Mutating a minibinder against a bacterial GNAT family acetyltransferase

Target, a bacterial acetyltransferase (GNAT) family protein: MKETNDSIIIKSAETDEELCGRGYVHCTAWKEAYRGIVCDRYLDTMTVEATTARARQFPENTLVARDKEKVVGFAVYGPSRDEDLTNAGEVVAIYVLSEYYGRKIGYRLMNEAISRLKEYDTIFVWVLEKNERAIRFYQRYGFEFDGCKKEWNLGTPVTIVRMILIDPSRNLC

Starting minibinder: DDKFKFIKYLQKQLPIIFDKILELSIDPEEAKKNRKKAFKKIFKQIEEAFGKDIAQMVFAIYYGLF

This is the structural model for those sequences.
């Protein structure tokens, strides 16, 4: 059995190739992760061209996970987009290709994103309520539901829930 | 049926709109601010013209639903 975690690099996206790789992972990971949760016809509207364009338009605060030249995961972080939280950071997106699941890549991306957000008192994510894999990942990392929910239409109505991280260990150093 | 073709069309048009806004910005910080303003404005315009469901489906990839 060959270990591949030693070859994975986590870094800020710096090149157009890395942003294109983010676009590919974005489109691919949605189609992989959301099957059975999000309407298939909606997922079919997504194209790599559109998600790559998004990556180029919003290149700031993007982390990529690379296996040599291949981008296999990414995260986007930044100040909170929600107006009801003060001094809060957000992990806007975190995705890993399904063939790379189980190798701690999401955890390493999250660690780096949290490090980049260390100035904030709380950090939050929004996640599909039915995305059990992602919710378990966030819970293991230390996130907890804060009770906020929204409905969103992704071909059919879906519920997204907010989870927050209050990290007292960050204050013990 | 035509709804999803329209959503796909709009998803392709938004980058063109954002590119024009970036061309008009004088520096990276202004560009960042202008993109945020444009996001809110375009979402509202699509919502008003085509409904909340269409706007949500077009803009979902911006919200990072995980």
């Amino acid at each position: 059995m060959k270990e591949t975690n030693d070859s994975i690099i986590i870094k800020s996206a710096e090149t157009d190739e890395e942003l294109c790789g983010r676009g590919y992972v974005h489109c691919t990971a949605w189609k992989e992760a959301y099957r059975g949760i999000v309407c298939d016809r909606y997922l079919d509207t997504m194209t790599v061209e559109a998600t790559t364009a998004r990556a180029r338009q919003f290149p700031e605060n993007t982390l990529v996970a690379r296996d040599k030249e291949k981008v296999v995961g990414f995260a986007v972080y930044g100040p909170s987009r929600d107006e009801d939280l003060t001094n809060a950071g957000e992990v806007v997106a975190i995705y890993v290709l399904s063939e790379y699941y189980g190798r701690k890549i999401g955890y390493r991306l999250m660690n780096e994103a949290i490090s980049r957000l260390k100035e904030y008192d709380t950090i939050f994510v929004w996640v599909l309520e039915k995305n059990e894999r992602a919710i378990r990942f966030y819970q293991r990392y230390g996130f907890e539901f804060d009770g906020c929910k929204k409905e969103w239409n992704l071909g059919t109505p879906v519920t997204i829930v907010r989870m927050i991280l209050i990290d007292p260990s960050r204050n013990l150093c | 049926d035509d709804k999803f073709k329209f959503i796909k069309y709009l998803q392709k048009q938004l980058p063109i709109i954002f590119d024009k806004i970036l061309e008009l910005s004088i520096d990276p910080e202004e560009a960042k601010k202008n993109r945020k303003k444009a996001f809110k404005k375009i979402f509202k315009q699509i919502e008003e013209a085509f409904g909340k469901d269409i706007a949500q489906m077009v803009f979902a990839i911006y919200y990072g639903l995980f």

Every structure and binding outcome here came from prediction, with nothing measured in the lab.

1. With D1->W and I7->Y in the starting binder, which served as the first parent, binding would probably have been compromised. D1 had only grazed target R41, and tryptophan found no steady partner. In helix 1, I7 had rested against target T45, and the larger tyrosine reached target Y42 as well, while binder M57 lost its packing against target N153. That loss, or the removal of a negative charge near an arginine, may have outweighed the extra reach. The parent was kept.

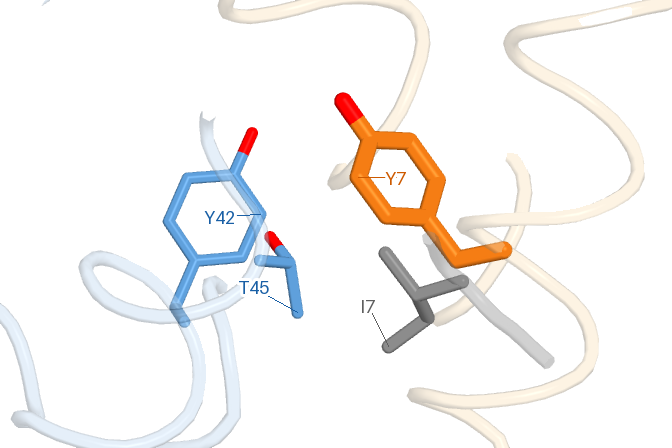
I7->Y beside target Y42 and T45, with the old side chain in gray, the new one in orange and target residues in blue. The close-ups each come from a single predicted structure, whose polar contacts are dashed; the discussion ignores those that don't recur across predictions.

2. After F4->V and F66->V, predicted binding was sharply reduced, and the model could no longer place the binder with confidence. In the parent, F4 in helix 1 had lain against target R41, Y42, T45 and G155, while the C-terminal F66 made a backbone hydrogen bond to target Y34. Valine is greasy but probably too short to cover the same surface as a phenylalanine ring. Either mutation could have been responsible, and both were dropped.

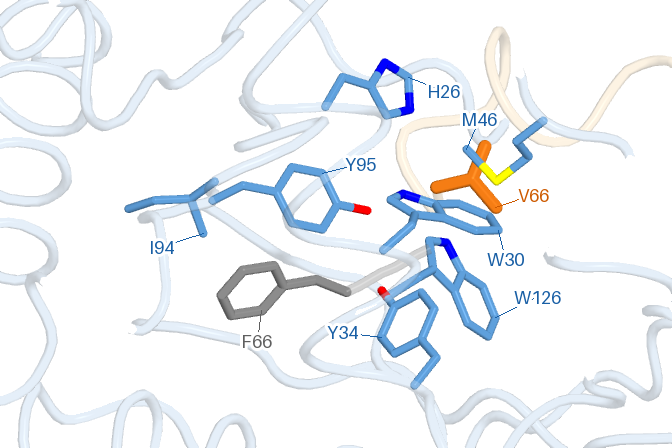
F66->V, laid onto the parent's pose, with target H26, W30, Y34, M46, I94, Y95 and W126.

3. The mutant carrying F4->Q and F18->I was expected to bind far less avidly than the parent, and it too had no reliable pose. Glutamine put a polar amide where the F4 ring had covered the patch around target Y42. Further along helix 1, isoleucine replaced the ring that had leaned on target Q57. Losing broad, flat packing surfaces was a plausible cause, though the two effects could not be separated. The parent stayed.

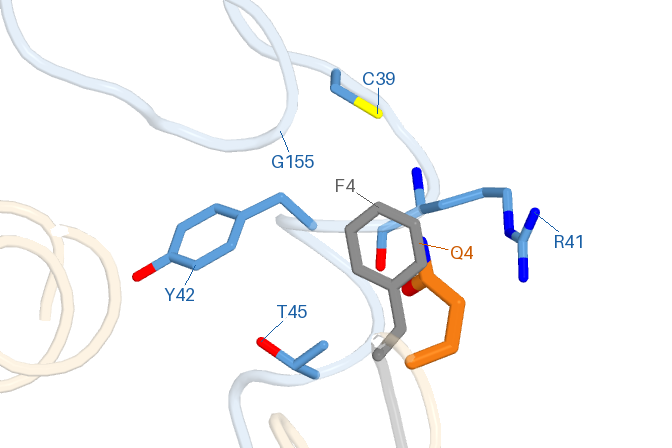
F4->Q, overlaid on the parent's pose, near target C39, R41, Y42, T45 and G155.

4. From what the model said, R35->M with Y62->F likely had little effect on binding. R35 in helix 2 had formed a salt bridge with target E60 and a hydrogen bond to the backbone of target Q57. Methionine gave these up but lay against target Q57 and F58. In helix 3, F62 stayed on target R54 and made a backbone hydrogen bond to it, though it left target F58. Binder L22 also came against target Q57, so new contacts may have offset the lost ones. Neither mutation was kept.

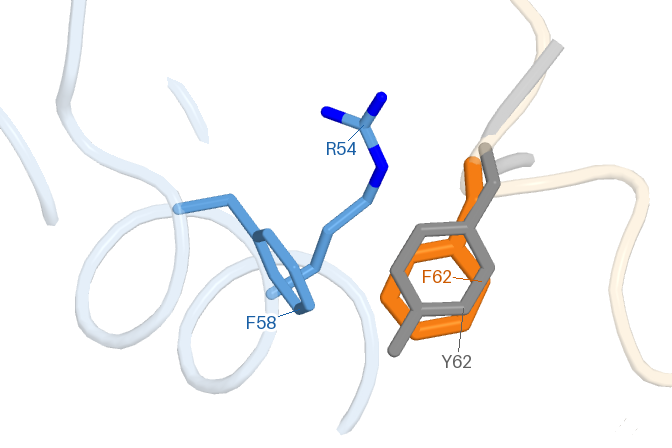
Y62->F with target R54 and F58.

5. With A60->R and F66->G, binding would probably have been severely compromised, and no dependable complex emerged. A60 in helix 3 had sat just at the edge of contact with target W30, Y42, W152 and L154. A long, charged arginine may have been hard to fit among those largely hydrophobic side chains. Glycine, meanwhile, removed the terminal ring and would have made the tail floppier. Both were discarded.

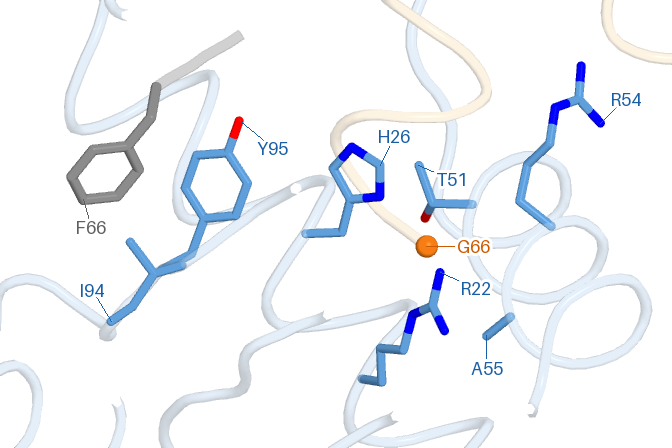
F66->G, placed on the parent's pose, with target R22, H26, T51, R54, A55, I94 and Y95.

6. Following A60->L and F66->I, computed binding again fell steeply, and the pose was uncertain. Both replacements were hydrophobic, so greasiness alone was evidently not enough. Leucine may have crowded the space beside target W30 and Y42, or position 66 may have needed its ring. F66's backbone bond to target Y34 did not by itself explain such a need. The parent was unchanged.

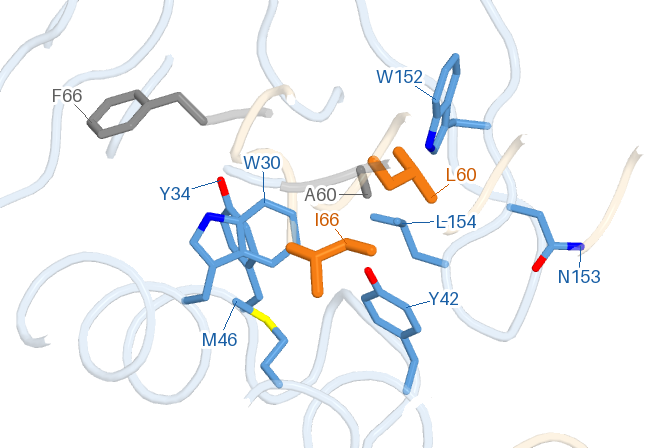
F66->I and A60->L, laid onto the parent's pose, with target W30, Y34, Y42, M46, W152, N153 and L154.

7. The P15->I, I61->L mutant was predicted to bind more avidly than the parent. P15 in helix 1 had touched target A53, whereas isoleucine covered target A50 and A53 and made a backbone hydrogen bond to target Q57. Removing a proline may also have steadied the helix. In helix 3, L61 traded isoleucine's contact with target M46 for target A50, T51 and R54, including a backbone hydrogen bond to R54. Binder F66 gained a backbone bond to target W30, while I7 left target T45. The pair seemed to fit this helical face of the target better, and this variant became the parent.

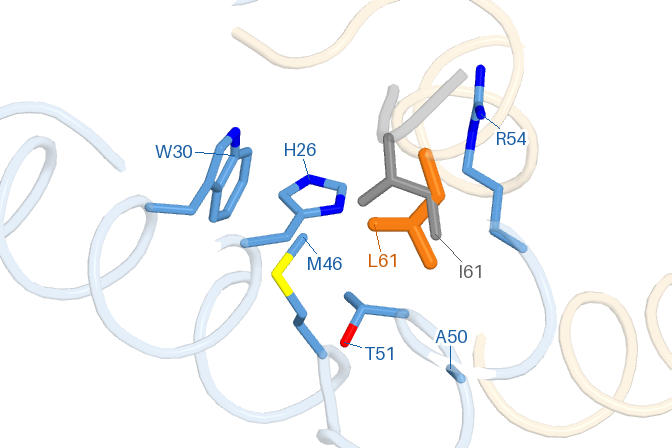
I61->L among target H26, W30, M46, A50, T51 and R54.

8. According to the model, F4->E with Y62->F likely diminished binding greatly, leaving no trustworthy pose. Glutamate might have paired with target R41, but it could hardly replace a ring lying across target Y42, T45 and G155. Y62->F had been tolerated in variant 4, which made F4->E the stronger suspect. However, Y62 in this parent hydrogen-bonded to target Q57, so its hydroxyl may have mattered more here. Neither was retained.

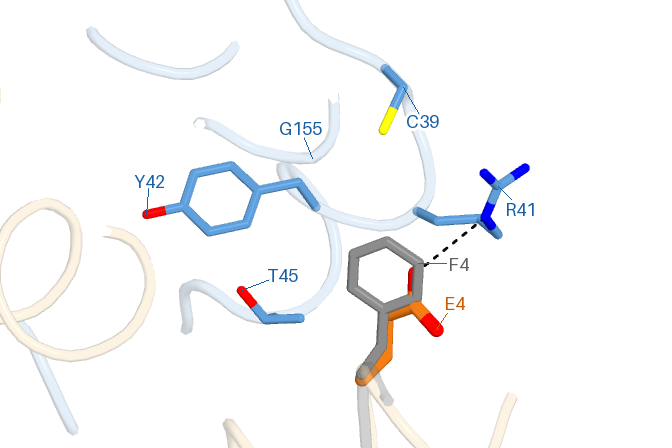
F4->E beside target C39, R41, Y42, T45 and G155.

9. With F4->P and R35->N, binding would probably have been badly compromised, and the binder could not be placed reliably. Proline removed the ring from the target Y42 patch and could have distorted the start of helix 1. Asparagine was shorter than R35 and lacked the charge for its salt bridge to target E60. Variant 4 had managed without that bridge, so suspicion again fell mainly on position 4. The parent stood.

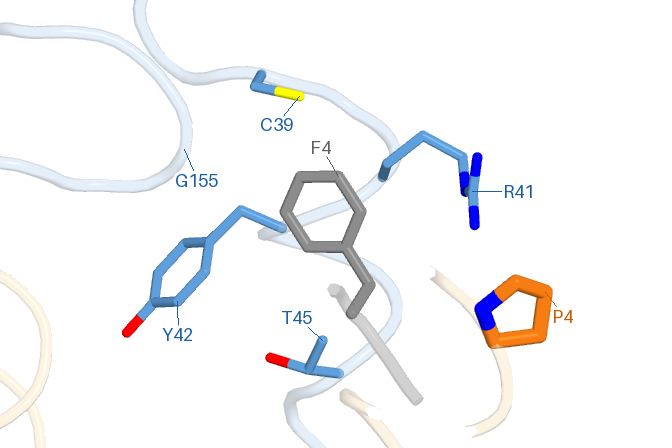
F4->P, superimposed on the parent's pose, with target C39, R41, Y42, T45 and G155.

10. After F4->Y, A60->G and L65->E, predicted binding was reduced. Tyrosine stayed on target R41, Y42 and T45 but lost G155, and G60, like alanine, only skimmed its neighbors. L65, in the C-terminal loop, had nestled against target H26, R54, V76 and A93, with a backbone bond to target Y95. Glutamate instead formed salt bridges with target R22 and R54. Binder D1 gained a salt bridge to target R41, but M57 left target L154 and F66 lost its bond to target W30. The new charge pairs apparently did not repay the lost packing, and the variant was dropped.

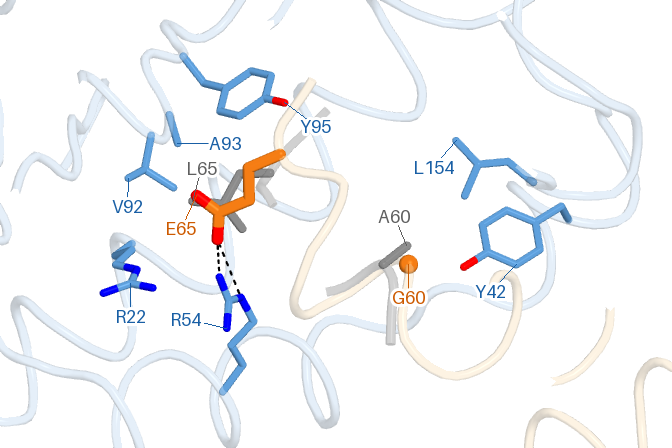
L65->E and A60->G with target R22, Y42, R54, V92, A93, Y95 and L154.

11. The K3->P, A60->N mutant was expected to bind less avidly than the parent. K3 had brushed target G155, and proline made no lasting contact. N60 settled against target W30 and L154, closer than alanine had come. The contacts did not clearly explain the decline, though a proline early in helix 1 might have disturbed that end of the binder. The parent was kept.

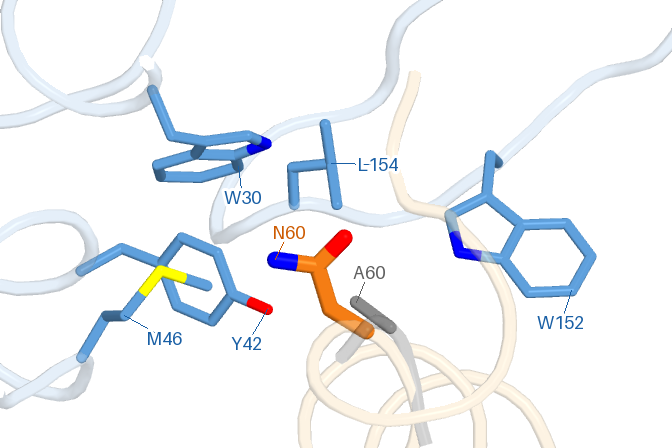
A60->N with target W30, Y42, M46, W152 and L154.

12. In the model, the combination of L22->I, F39->E and F59->E likely enhanced binding. L22 in helix 1 had hardly reached target R56, whereas I22 rested on target Q57. Neither F39 in helix 2 nor F59 in helix 3 had held a steady target contact. E39 now grazed target F58, and E59 lay against target W152. Elsewhere, binder F4, Q11 and K32 picked up target C39, A50 and E60, respectively, while F4 and K8 left target T45 and L61 lost its backbone bond to target R54. The binder seemed to have reseated, with no single mutation clearly responsible. All three were carried forward.

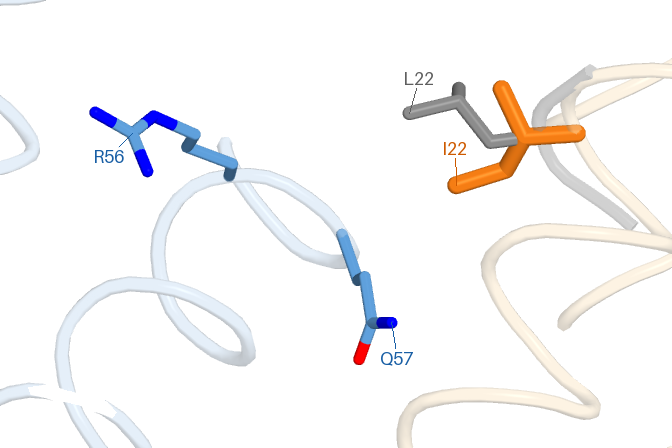
L22->I beside target R56 and Q57.

13. With K8->A and Y63->S, binding would probably have been improved. K8 in helix 1 had been only marginally near target T45 and T47, and alanine had no steady contact. Y63 in helix 3 had lain on target F58 with a backbone bond to target R54, while serine scarcely reached R54. Binder E39, however, now formed a salt bridge with target R54 and rested against F58, suggesting that removing the bulky ring had made room for it. Binder L61 also shifted from target T45 toward W30. This variant became the parent.

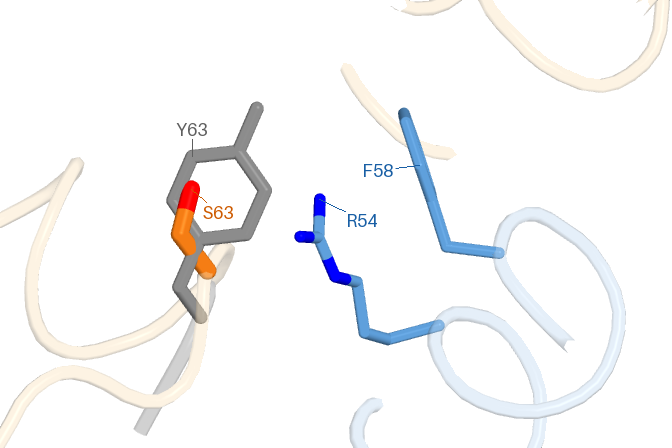
Y63->S with target R54 and F58.

14. After D53->E and Q56->I, both in helix 3, modelled binding was reduced. The longer E53 kept a hydrogen bond to target N153 but no longer lay snugly against it. Q56 had hydrogen-bonded to both target W152 and the backbone of N153, whereas isoleucine only leaned on them. Binder M57 also lost target L154 and G155, although L61 gained contacts with target Y42 and T45. This exposed strand seemed to prefer well-placed polar partners, and both mutations were dropped.

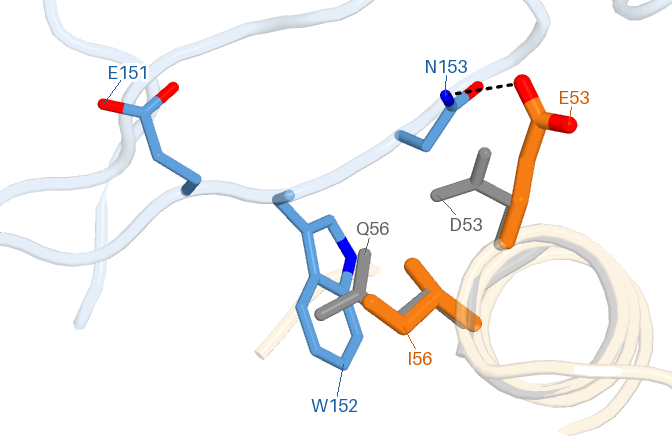
Q56->I and D53->E with target E151, W152 and N153.

15. The K5->E, A60->N mutant was predicted to bind more avidly than the parent. Position 5 made no steady target contact with either side chain. N60 hydrogen-bonded to target Y42 and rested on L154, where alanine had only skimmed them. Binder K3 gained a hydrogen bond to the backbone of target G155, and I7 settled onto target Y42 and T45, although L61 and L65 lost contacts with target W30. Variant 11 had also carried A60->N and fared worse, but with K3->P, a different parent and no bond from N60 to target Y42. Asparagine's value therefore seemed to depend on context. Both mutations were kept.

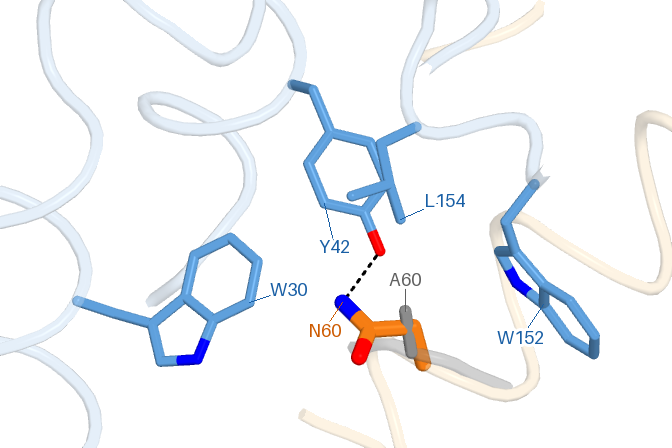
A60->N with target W30, Y42, W152 and L154.

16. From what the model said, F4->Y with L65->R likely diminished binding. Tyrosine held target R41 and Y42 but lost C39 and G155. R65 left target W152, where leucine had rested, to form a salt bridge with target E90 and lean on V92. Binder F66 gained a backbone bond to target Y34, but I7 left target T45 and N60 lost its hydrogen bond to target Y42. As in variant 10, tyrosine at 4 with a charge at 65 preserved a pose at a cost that could not be assigned to either alone. The parent was retained.

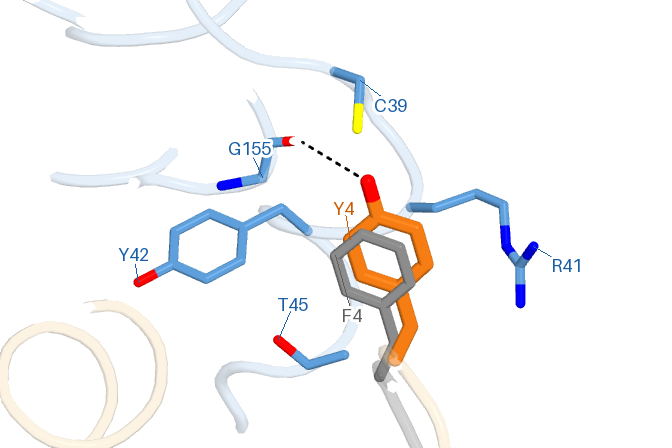
F4->Y beside target C39, R41, Y42, T45 and G155.

The best design overall was variant 15, which had a confidently modelled interface and was predicted to bind far better than the start. It carried K5->E, K8->A, P15->I, L22->I, F39->E, F59->E, A60->N, I61->L and Y63->S.

Final minibinder: DDKFEFIAYLQKQLIIIFDKIIELSIDPEEAKKNRKKAEKKIFKQIEEAFGKDIAQMVENLYSGLF

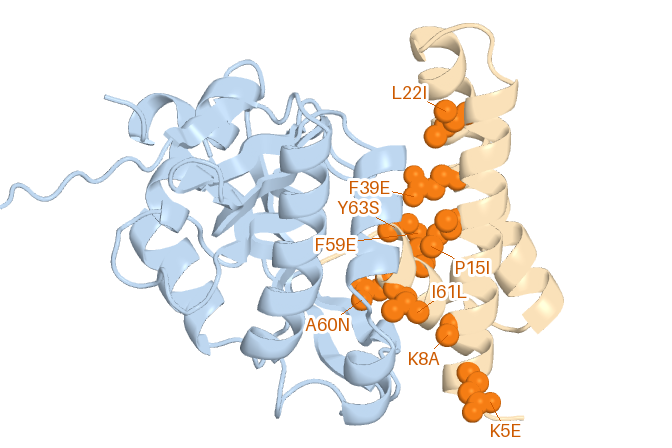
The whole final complex, with the target in pale blue, the binder in pale orange and side chains that differ from the start as orange spheres.

The predictions favored phenylalanine at both ends of the binder, with F4 over target C39, R41, Y42 and G155, and F66 against target W126, L128, W152 and I160. Every variant that put a nonaromatic residue at either position lost its pose, although each carried a second mutation. Between those ends, the favored side chains were hydrophobic: I15 on target A50 and A53, F18 and I22 on target Q57, M57 on target Y42 and L154, L61 on target T45 and M46, and L65 on target W152. Binder Y62 lay across target R54 and F58.

Polar residues were favored where they had specific partners: binder D53 and Q56 along target W152 and N153, N60 at target Y42, and E39 at target R54, helped perhaps by a small residue at 63. The salt bridge from binder R35 to target E60 looked more negotiable. The combinations to avoid, as far as these predictions went, included those with proline at the start of helix 1, arginine or leucine at 60, or a charge at 65, even when that charge made a new salt bridge.